# Minibinder mutations against a Chloroflexota CRISPR type III-associated protein

Target sequence: MSTYYLKLVLGSDAAFGRGDGVASLVDAEVQHDELGCPYLRGRALKGILVNECAEILAALSGPAQERWADSAQRLFGCPGSDAQAEARLAVGDARLPEDLRQAIAQDIRDERLTRAQVLETLTTVRHQTAMEASGVPRPHTLRAIRVVIRGTSFWARLDLADGDPKKRADDLALLAACVKAFRRAGTGRNRGLGKLSAELLDETGTALQPDPFQLFRTEVLPCTP

Starting binder sequence: MSEEEFDEIVEEIYEYLKKRPSFTMDSIYGFVAYFLMRYYGMKYNEEIVDRLVEKLKKKFEKQ

Predicted starting complex, target first:
Amino acid sequence: MSTYYLKLVLGSDAAFGRGDGVASLVDAEVQHDELGCPYLRGRALKGILVNECAEILAALSGPAQERWADSAQRLFGCPGSDAQAEARLAVGDARLPEDLRQAIAQDIRDERLTRAQVLETLTTVRHQTAMEASGVPRPHTLRAIRVVIRGTSFWARLDLADGDPKKRADDLALLAACVKAFRRAGTGRNRGLGKLSAELLDETGTALQPDPFQLFRTEVLPCTP
Amino acid sequence: MSEEEFDEIVEEIYEYLKKRPSFTMDSIYGFVAYFLMRYYGMKYNEEIVDRLVEKLKKKFEKQ
């Protein structure tokens, strides 16, 4: 079992929704933990990686497609309800950096702030024009949604099961390609929400050397500059 | 908010961050937004936080 990290940095505000919001406060609320800190569930994060992987595979043909489809199946498992149990990649929740979470936790323990105040600190409420079913904006109607503020970084632990070294190198290369393609999370993407940058890091939080994306690029696009 | 007020808050945040048991630049945006609410009761303001983060980044680079 090898540990990696996925570091996300929000380039725009992001709506990491948890379904309908609290009706008395906002119309749409963000996912947050017991400290009031916003986070993105590992299942949602993995779902995005799976979608990016599917788009990558759709662009391939011939023997390359078979090789990387096999790698995708090792990483994410077969389609179905048991896919996560068979997958070699485990994806943790994306949470605020530990140093910030420790400062927040101490202030909560010391009763200097409440969980609600913490949430208010790291999020803002945006007002969006509500839409009719036709897609036309409703006149004089604003929908309040809570978003995580841009510039915020998130870290998710990734665990990759051990195995054959050549297959393992392919799996890491494909994972790096999926991370390279990962540019949005959350809802409201057509309204400019959820832009991010993502980086695959080693267990010490450092850039991988050699860069596994370069293996994928070389094997898939050997003529590209 | 005046340039003098920004510079004073930058110094306060800088000293606060230096005193943390741990701090990484990956956390700077969150820490600035948090500090303003925690110690000044300020609601999030994108322009203010951006400006403070820029000034703090420059201050850490010089160190």

The target was a CRISPR type III-associated protein domain-containing protein from a Chloroflexota bacterium. Its site combined a helical face, including Asp99, Leu100, Ala103, Asp107 and Thr121, with strand and loop residues such as Lys7, Ile149 and Arg150. The 63-residue binder met it mainly through helix 2, the flanking loops and helix 3.

All structures and binding outcomes here were computational estimates, and none was measured. Each trial mutated the best binder so far, called the parent. Residues numbered above 63 always belong to the target.

## S22K+D26E+S27H+R38E

Binder loop residue Ser22 grazed target Asp99 and Gln102. In helix 2, Asp26 paired with target Lys7, Ser27 hydrogen-bonded to Asp99, and Arg38 formed a salt bridge with Asp107. With these mutations, the modelled complex seemed far more loosely bound. No reliable pose emerged, though Glu38 plausibly repelled Asp107.

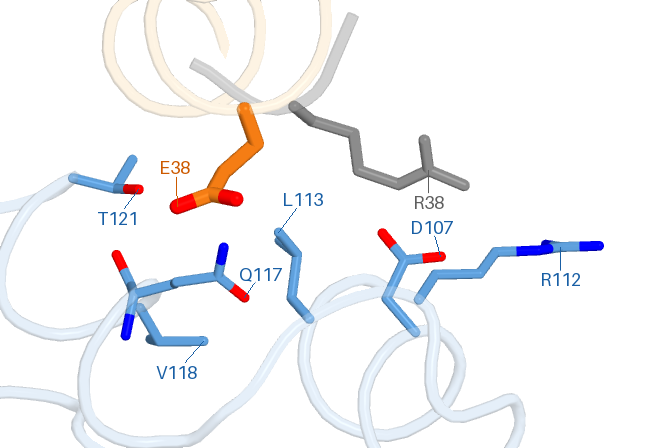
R38E laid onto the parent's pose near target Asp107, Arg112 and Leu113, with the old side chain gray, the new one orange and target residues blue. Each close-up shows one of several predicted models, with close polar atoms joined by dashes; the text follows the consensus of the predictions, so the two can differ.

## M37L+E46D

Binder Met37 in helix 2 rested against target Thr121, and Glu46 in helix 3 paired with Arg150. According to the model, the pair likely diminished binding greatly. Leu37 added Gln117 and Asp46 kept the salt bridge, but binder Tyr29 lost Ile149 and Arg150, and Tyr34 lost Thr121. The shorter acid may have shifted the binder's seating.

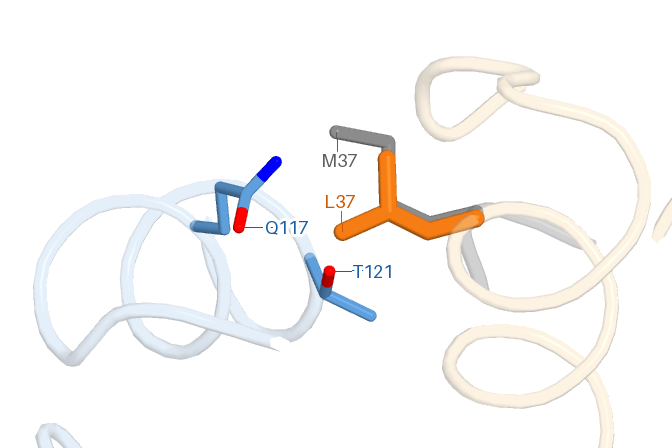
M37L beside target Gln117 and Thr121.

## S27R+Y29F+F31Y+R38V

Along binder helix 2, Ser27 bonded to target Asp99, Tyr29 lay across Ile149 to Gly151, Phe31 covered Asp99, Leu100 and Ala103, and Arg38 paired with Asp107. These mutations were predicted to make the binder much less sticky. Its placement was uncertain, but valine could not have kept the salt bridge.

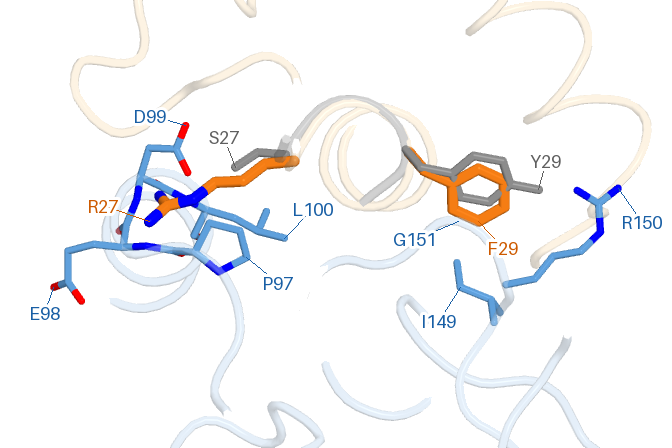
S27R+Y29F laid onto the parent's pose near target Pro97, Asp99, Ile149 and Arg150.

## S27G+Y29N+Y34Q+D50E

Binder Ser27 touched target Pro97, Tyr29 touched Gly151, Tyr34 covered Leu100, Ile104, Leu113 and Thr121, and Asp50 in helix 3 paired with Arg150. Versus the parent, this variant was probably a far weaker binder. It had no dependable pose. Replacing two rings with amides may have removed too much nonpolar surface.

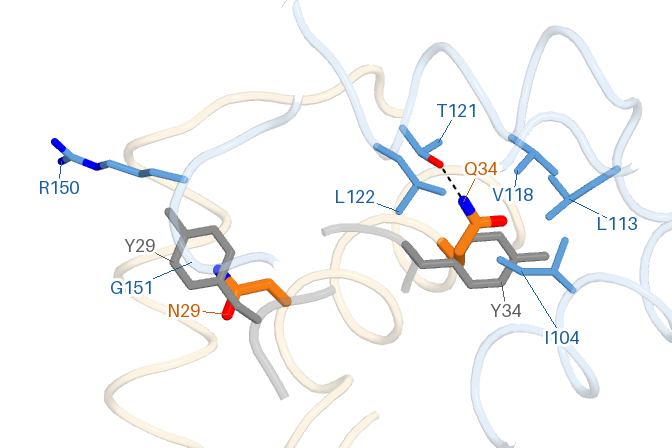
Y34Q+Y29N near target Ile104, Leu113, Thr121 and Arg150.

## R20P+R38A

Binder loop residue Arg20 leaned on target Ala103, while Arg38 reached Asp107, Arg112 and Leu113. The predicted outcome was a large loss of binding. The model could not settle on an arrangement. Alanine lacked arginine's reach and charge, and proline may have constrained the loop.

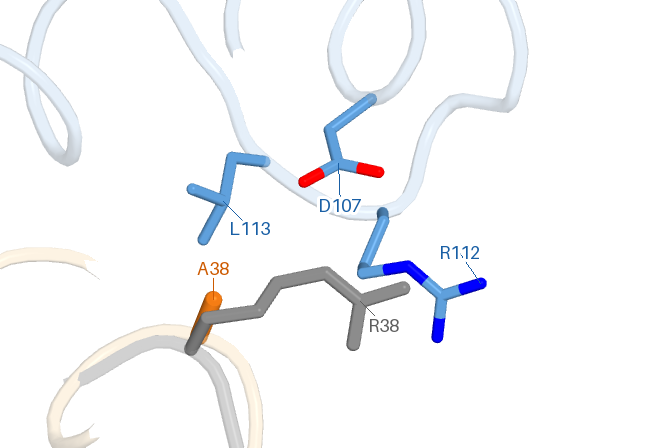
R38A near target Asp107, Arg112 and Leu113.

## S22V+S27D

Binder Ser22 brushed target Asp99, and Ser27 hydrogen-bonded to it. With both replaced, the computed complex seemed much looser. Asp27 bonded to Ser153 and Trp155 instead, and binder Thr24 lost both its hydrogen bonds to Asp99. Placing one acid beside another probably disrupted this polar cluster.

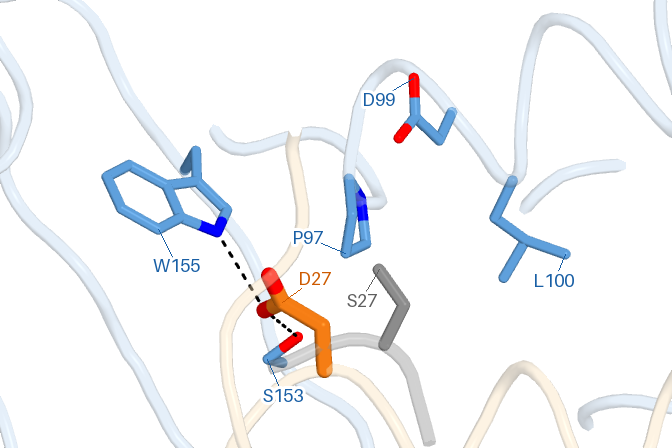
S27D among target Pro97, Asp99, Ser153 and Trp155.

## Y16H+R20A+A33I+Y44W

Binder Tyr16 in helix 1 and Arg20 met target Ala103, Ala33 in helix 2 skimmed Thr121 and Ile149, and loop residue Tyr44 lay against Thr124 and Ile149. The model suggested that this set diminished binding. Ile33 reached Leu122, and Trp44 added Thr123 and a bond to the Thr121 backbone. However, His16 and Ala20 let go of the target and binder Tyr34 lost Thr121, perhaps outweighing those gains.

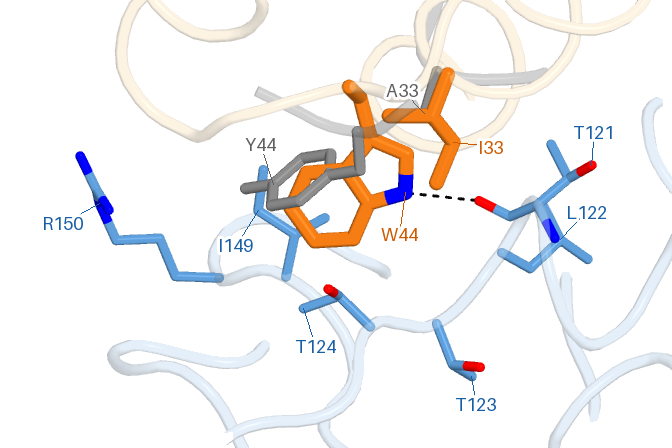
Y44W+A33I near target Thr121 to Thr124 and Ile149.

## F23V+Y29H

Binder loop residue Phe23 only grazed target Asp99, while Tyr29 spanned Ile149 to Gly151. The mutations left the binder less sticky in the prediction. His29 kept Ile149 and Gly151, and traded packing against Arg150 for a bond to its backbone. These modest changes did not clearly explain the result.

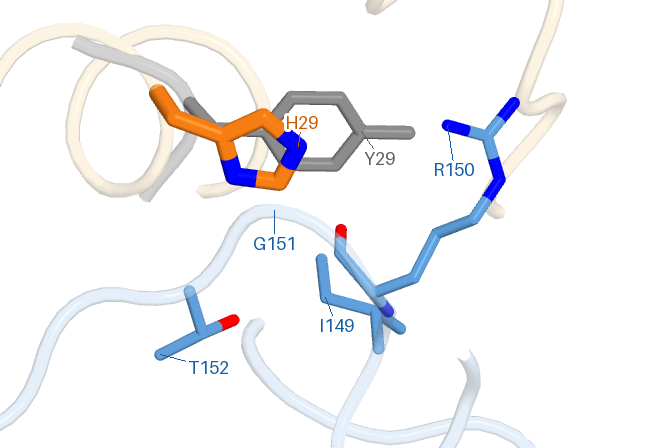
Y29H beside target Ile149, Arg150 and Gly151.

## S27E+Y44L

Binder Ser27 bonded to target Asp99, and Tyr44 covered Thr124 and Ile149. Against the parent, the variant was expected to bind far more weakly. No trustworthy pose resulted. As with S27D, an acid near Asp99 was a plausible cause.

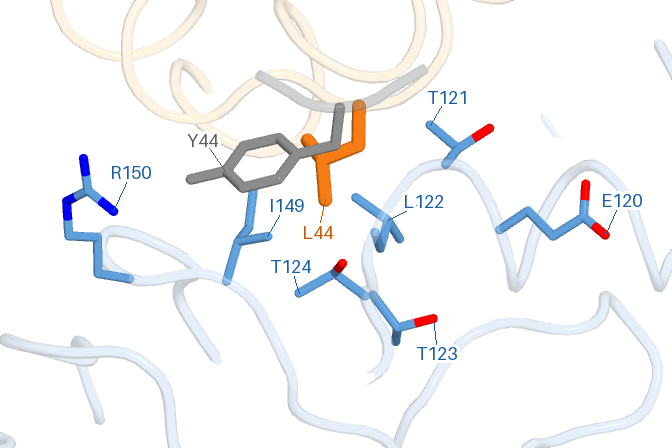
Y44L near target Thr124 and Ile149.

## R20Y+S27A+Y29H+D50E

Binder Arg20 touched target Ala103, Ser27 bonded to Asp99, and Tyr29 and Asp50 both met Arg150. The computed result was a steep loss of binding. The pose was unresolved. Alanine's missing hydroxyl may have mattered, though three other changes came with it.

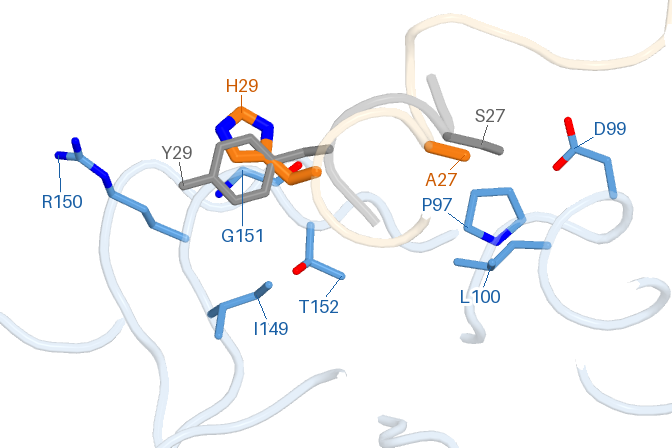
Y29H+S27A near target Pro97, Asp99, Ile149 and Arg150.

## R20Y+S27Y+Y29Q+M37W

Binder Arg20, Ser27, Tyr29 and Met37 contacted target Ala103, Asp99, Gly151 and Thr121, respectively. With these replacements, the predicted complex seemed far less tightly bound. The binder found no clear position, possibly because the large rings at 27 and 37 crowded the interface.

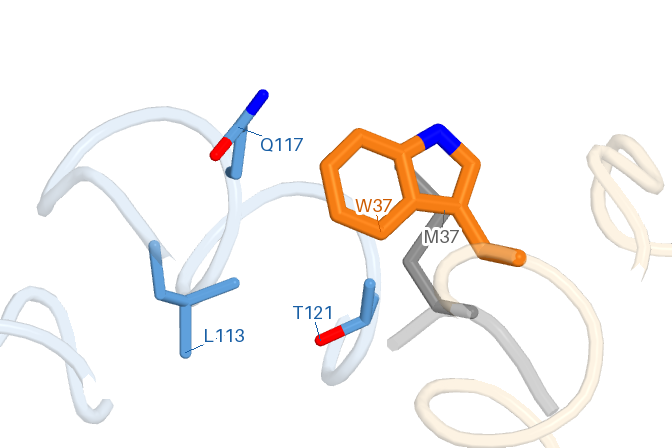
M37W near target Leu113, Gln117 and Thr121.

## S27W+Y29F+F31V+Y34F

In the binder, Ser27 and Tyr34 hydrogen-bonded to target Asp99 and Asp107, Tyr29 touched Gly151, and Phe31 covered Leu100. By the model's estimate, these mutations sharply reduced binding. No convincing pose remained. Tryptophan may have been too bulky at 27, and valine too small at 31.

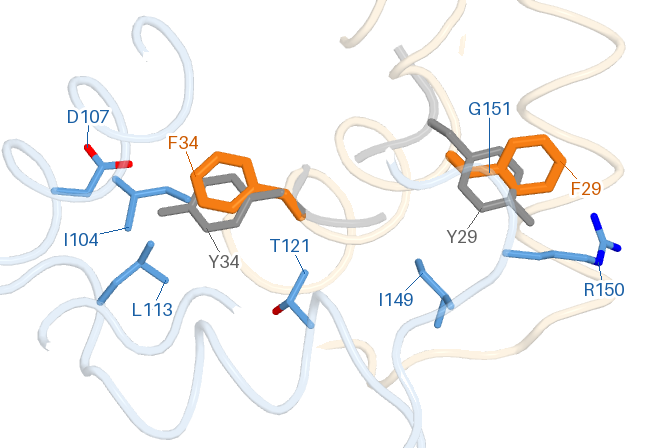
Y34F+Y29F near target Ile104, Asp107, Ile149 and Arg150.

## R38I+E46D

Binder Arg38 and Glu46 formed salt bridges with target Asp107 and Arg150. The mutations made the modelled binder far less sticky. Ile38 retained only Leu113, Asp46 hardly reached Arg150, and binder Asp26 lost its backbone bond to Ser153. Losing both ion pairs was the likely reason.

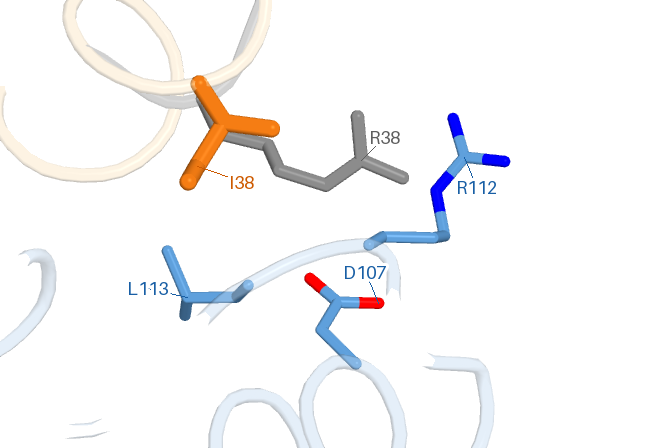
R38I near target Asp107, Arg112 and Leu113.

## F31Y+Y34I+M37R+E47D

Binder Phe31 lay over target Asp99, Leu100 and Ala103. Tyr34 sat on the patch around Leu113 and bonded to Asp107, Met37 touched Thr121, and Glu47 in helix 3 had no lasting contact. Versus the parent, this variant was predicted to be the stronger binder, and it became the new parent.

Tyr31 kept the ring's contacts and added hydrogen bonds to the side chain and backbone of Asp99. Ile34 gave up the Asp107 bond but fitted against Ile104, Leu113, Thr121 and Leu122. Arg37 paired with Glu120, bonded to Thr121 and touched Gln117, while Asp47 stayed clear of the target. New polar partners around a nonpolar center probably helped, although no single mutation could be credited.

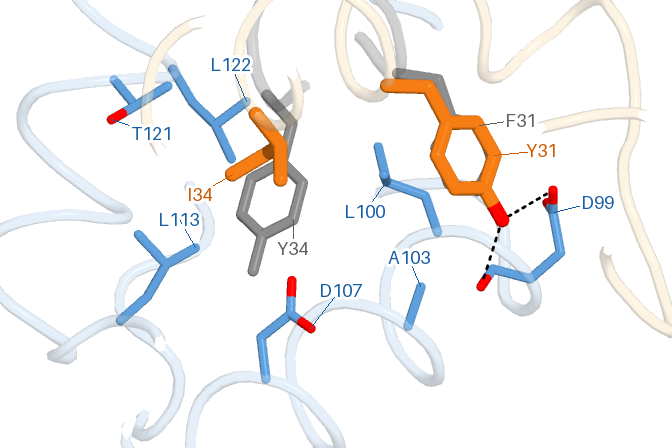
Y34I+F31Y near target Asp99, Leu100, Leu113 and Leu122.

## Y29G+D50E

In the new parent, binder Tyr29 rested on target Gly151 and Asp50 paired with Arg150. The predicted outcome was a major loss of binding. Glu50 kept the salt bridge, but Gly29 lost touch with the target and binder Arg20 left Ala103. Glycine removed the ring and may also have destabilized helix 2.

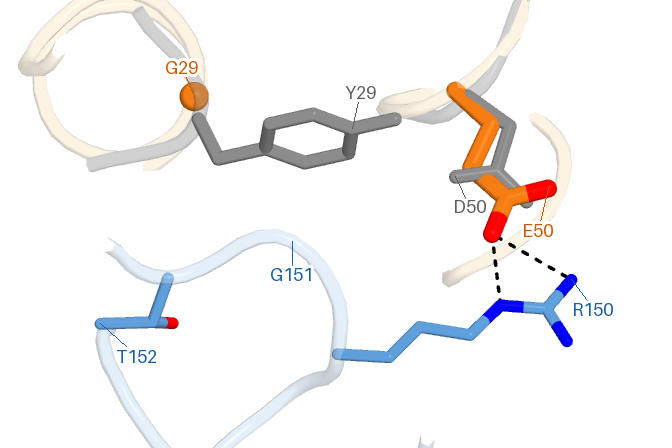
Y29G+D50E near target Arg150, Gly151 and Thr152.

## R20M+F23L+A33V+I34V

Binder Arg20 touched target Ala103, Phe23 skimmed Asp99, Ala33 skimmed Thr121 and Ile149, and Ile34 filled the nonpolar patch. With this set, the modelled complex seemed much more loosely bound. Val33 gained firmer contacts, but Val34 retained only Ile104, Met20 disengaged, and binder Tyr31 lost a bond to Asp99. Valine was probably too short at 34.

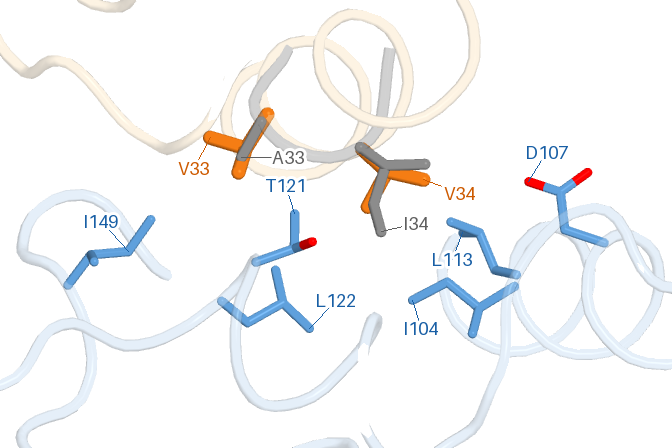
I34V+A33V near target Ile104, Leu113, Thr121 and Ile149.

## Y14F+R20K

Binder Tyr14 in helix 1 had no persistent target contact, and Arg20 leaned on target Ala103. According to the model, this pair likely enhanced binding, so it was kept. Phe14 stayed off the interface and Lys20 only brushed Ala103, so the contacts did not explain the gain.

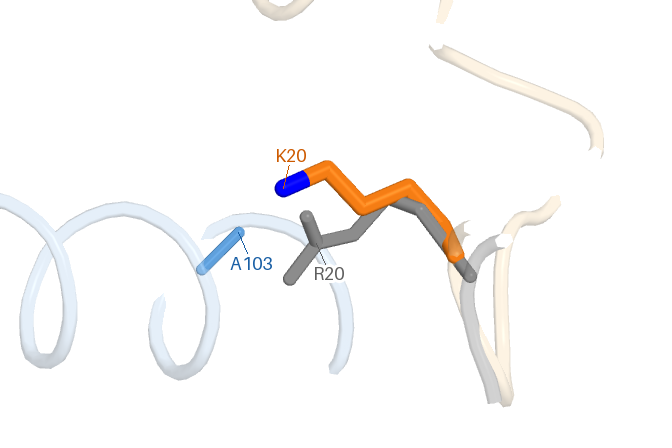
R20K beside target Ala103.

## Final design and the target's preferences

The best design overall carried Y14F+R20K+F31Y+Y34I+M37R+E47D. It was predicted to bind more strongly than the starting binder, with a confidently modelled interface.

Final binder sequence: MSEEEFDEIVEEIFEYLKKKPSFTMDSIYGYVAIFLRRYYGMKYNEDIVDRLVEKLKKKFEKQ

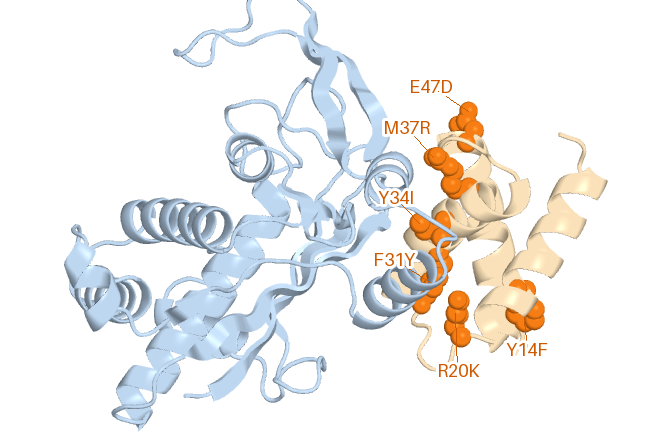
The whole final complex, with the target pale blue, the binder pale orange and side chains that differ from the start as orange spheres.

The predictions favored hydroxyl groups around target Asp99, supplied by binder Thr24, Ser27 and Tyr31. They also favored isoleucine at 34 against Leu113 and Leu122, and tyrosines at 29 and 44 near Gly151 and Ile149. Complementary charges completed the interface: binder Arg37 and Arg38 faced target Glu120 and Asp107, Asp26 faced target Lys7, and Glu46 and Asp50 shared Arg150.

The changes to avoid were replacing binder Ser27, Tyr29 or Arg38, shortening Glu46 or Ile34, and lengthening Asp50. Every variant with one of these was predicted to bind more weakly, although each also carried other mutations. Extra contacts did not seem to pay when existing hydrogen bonds or packing were lost.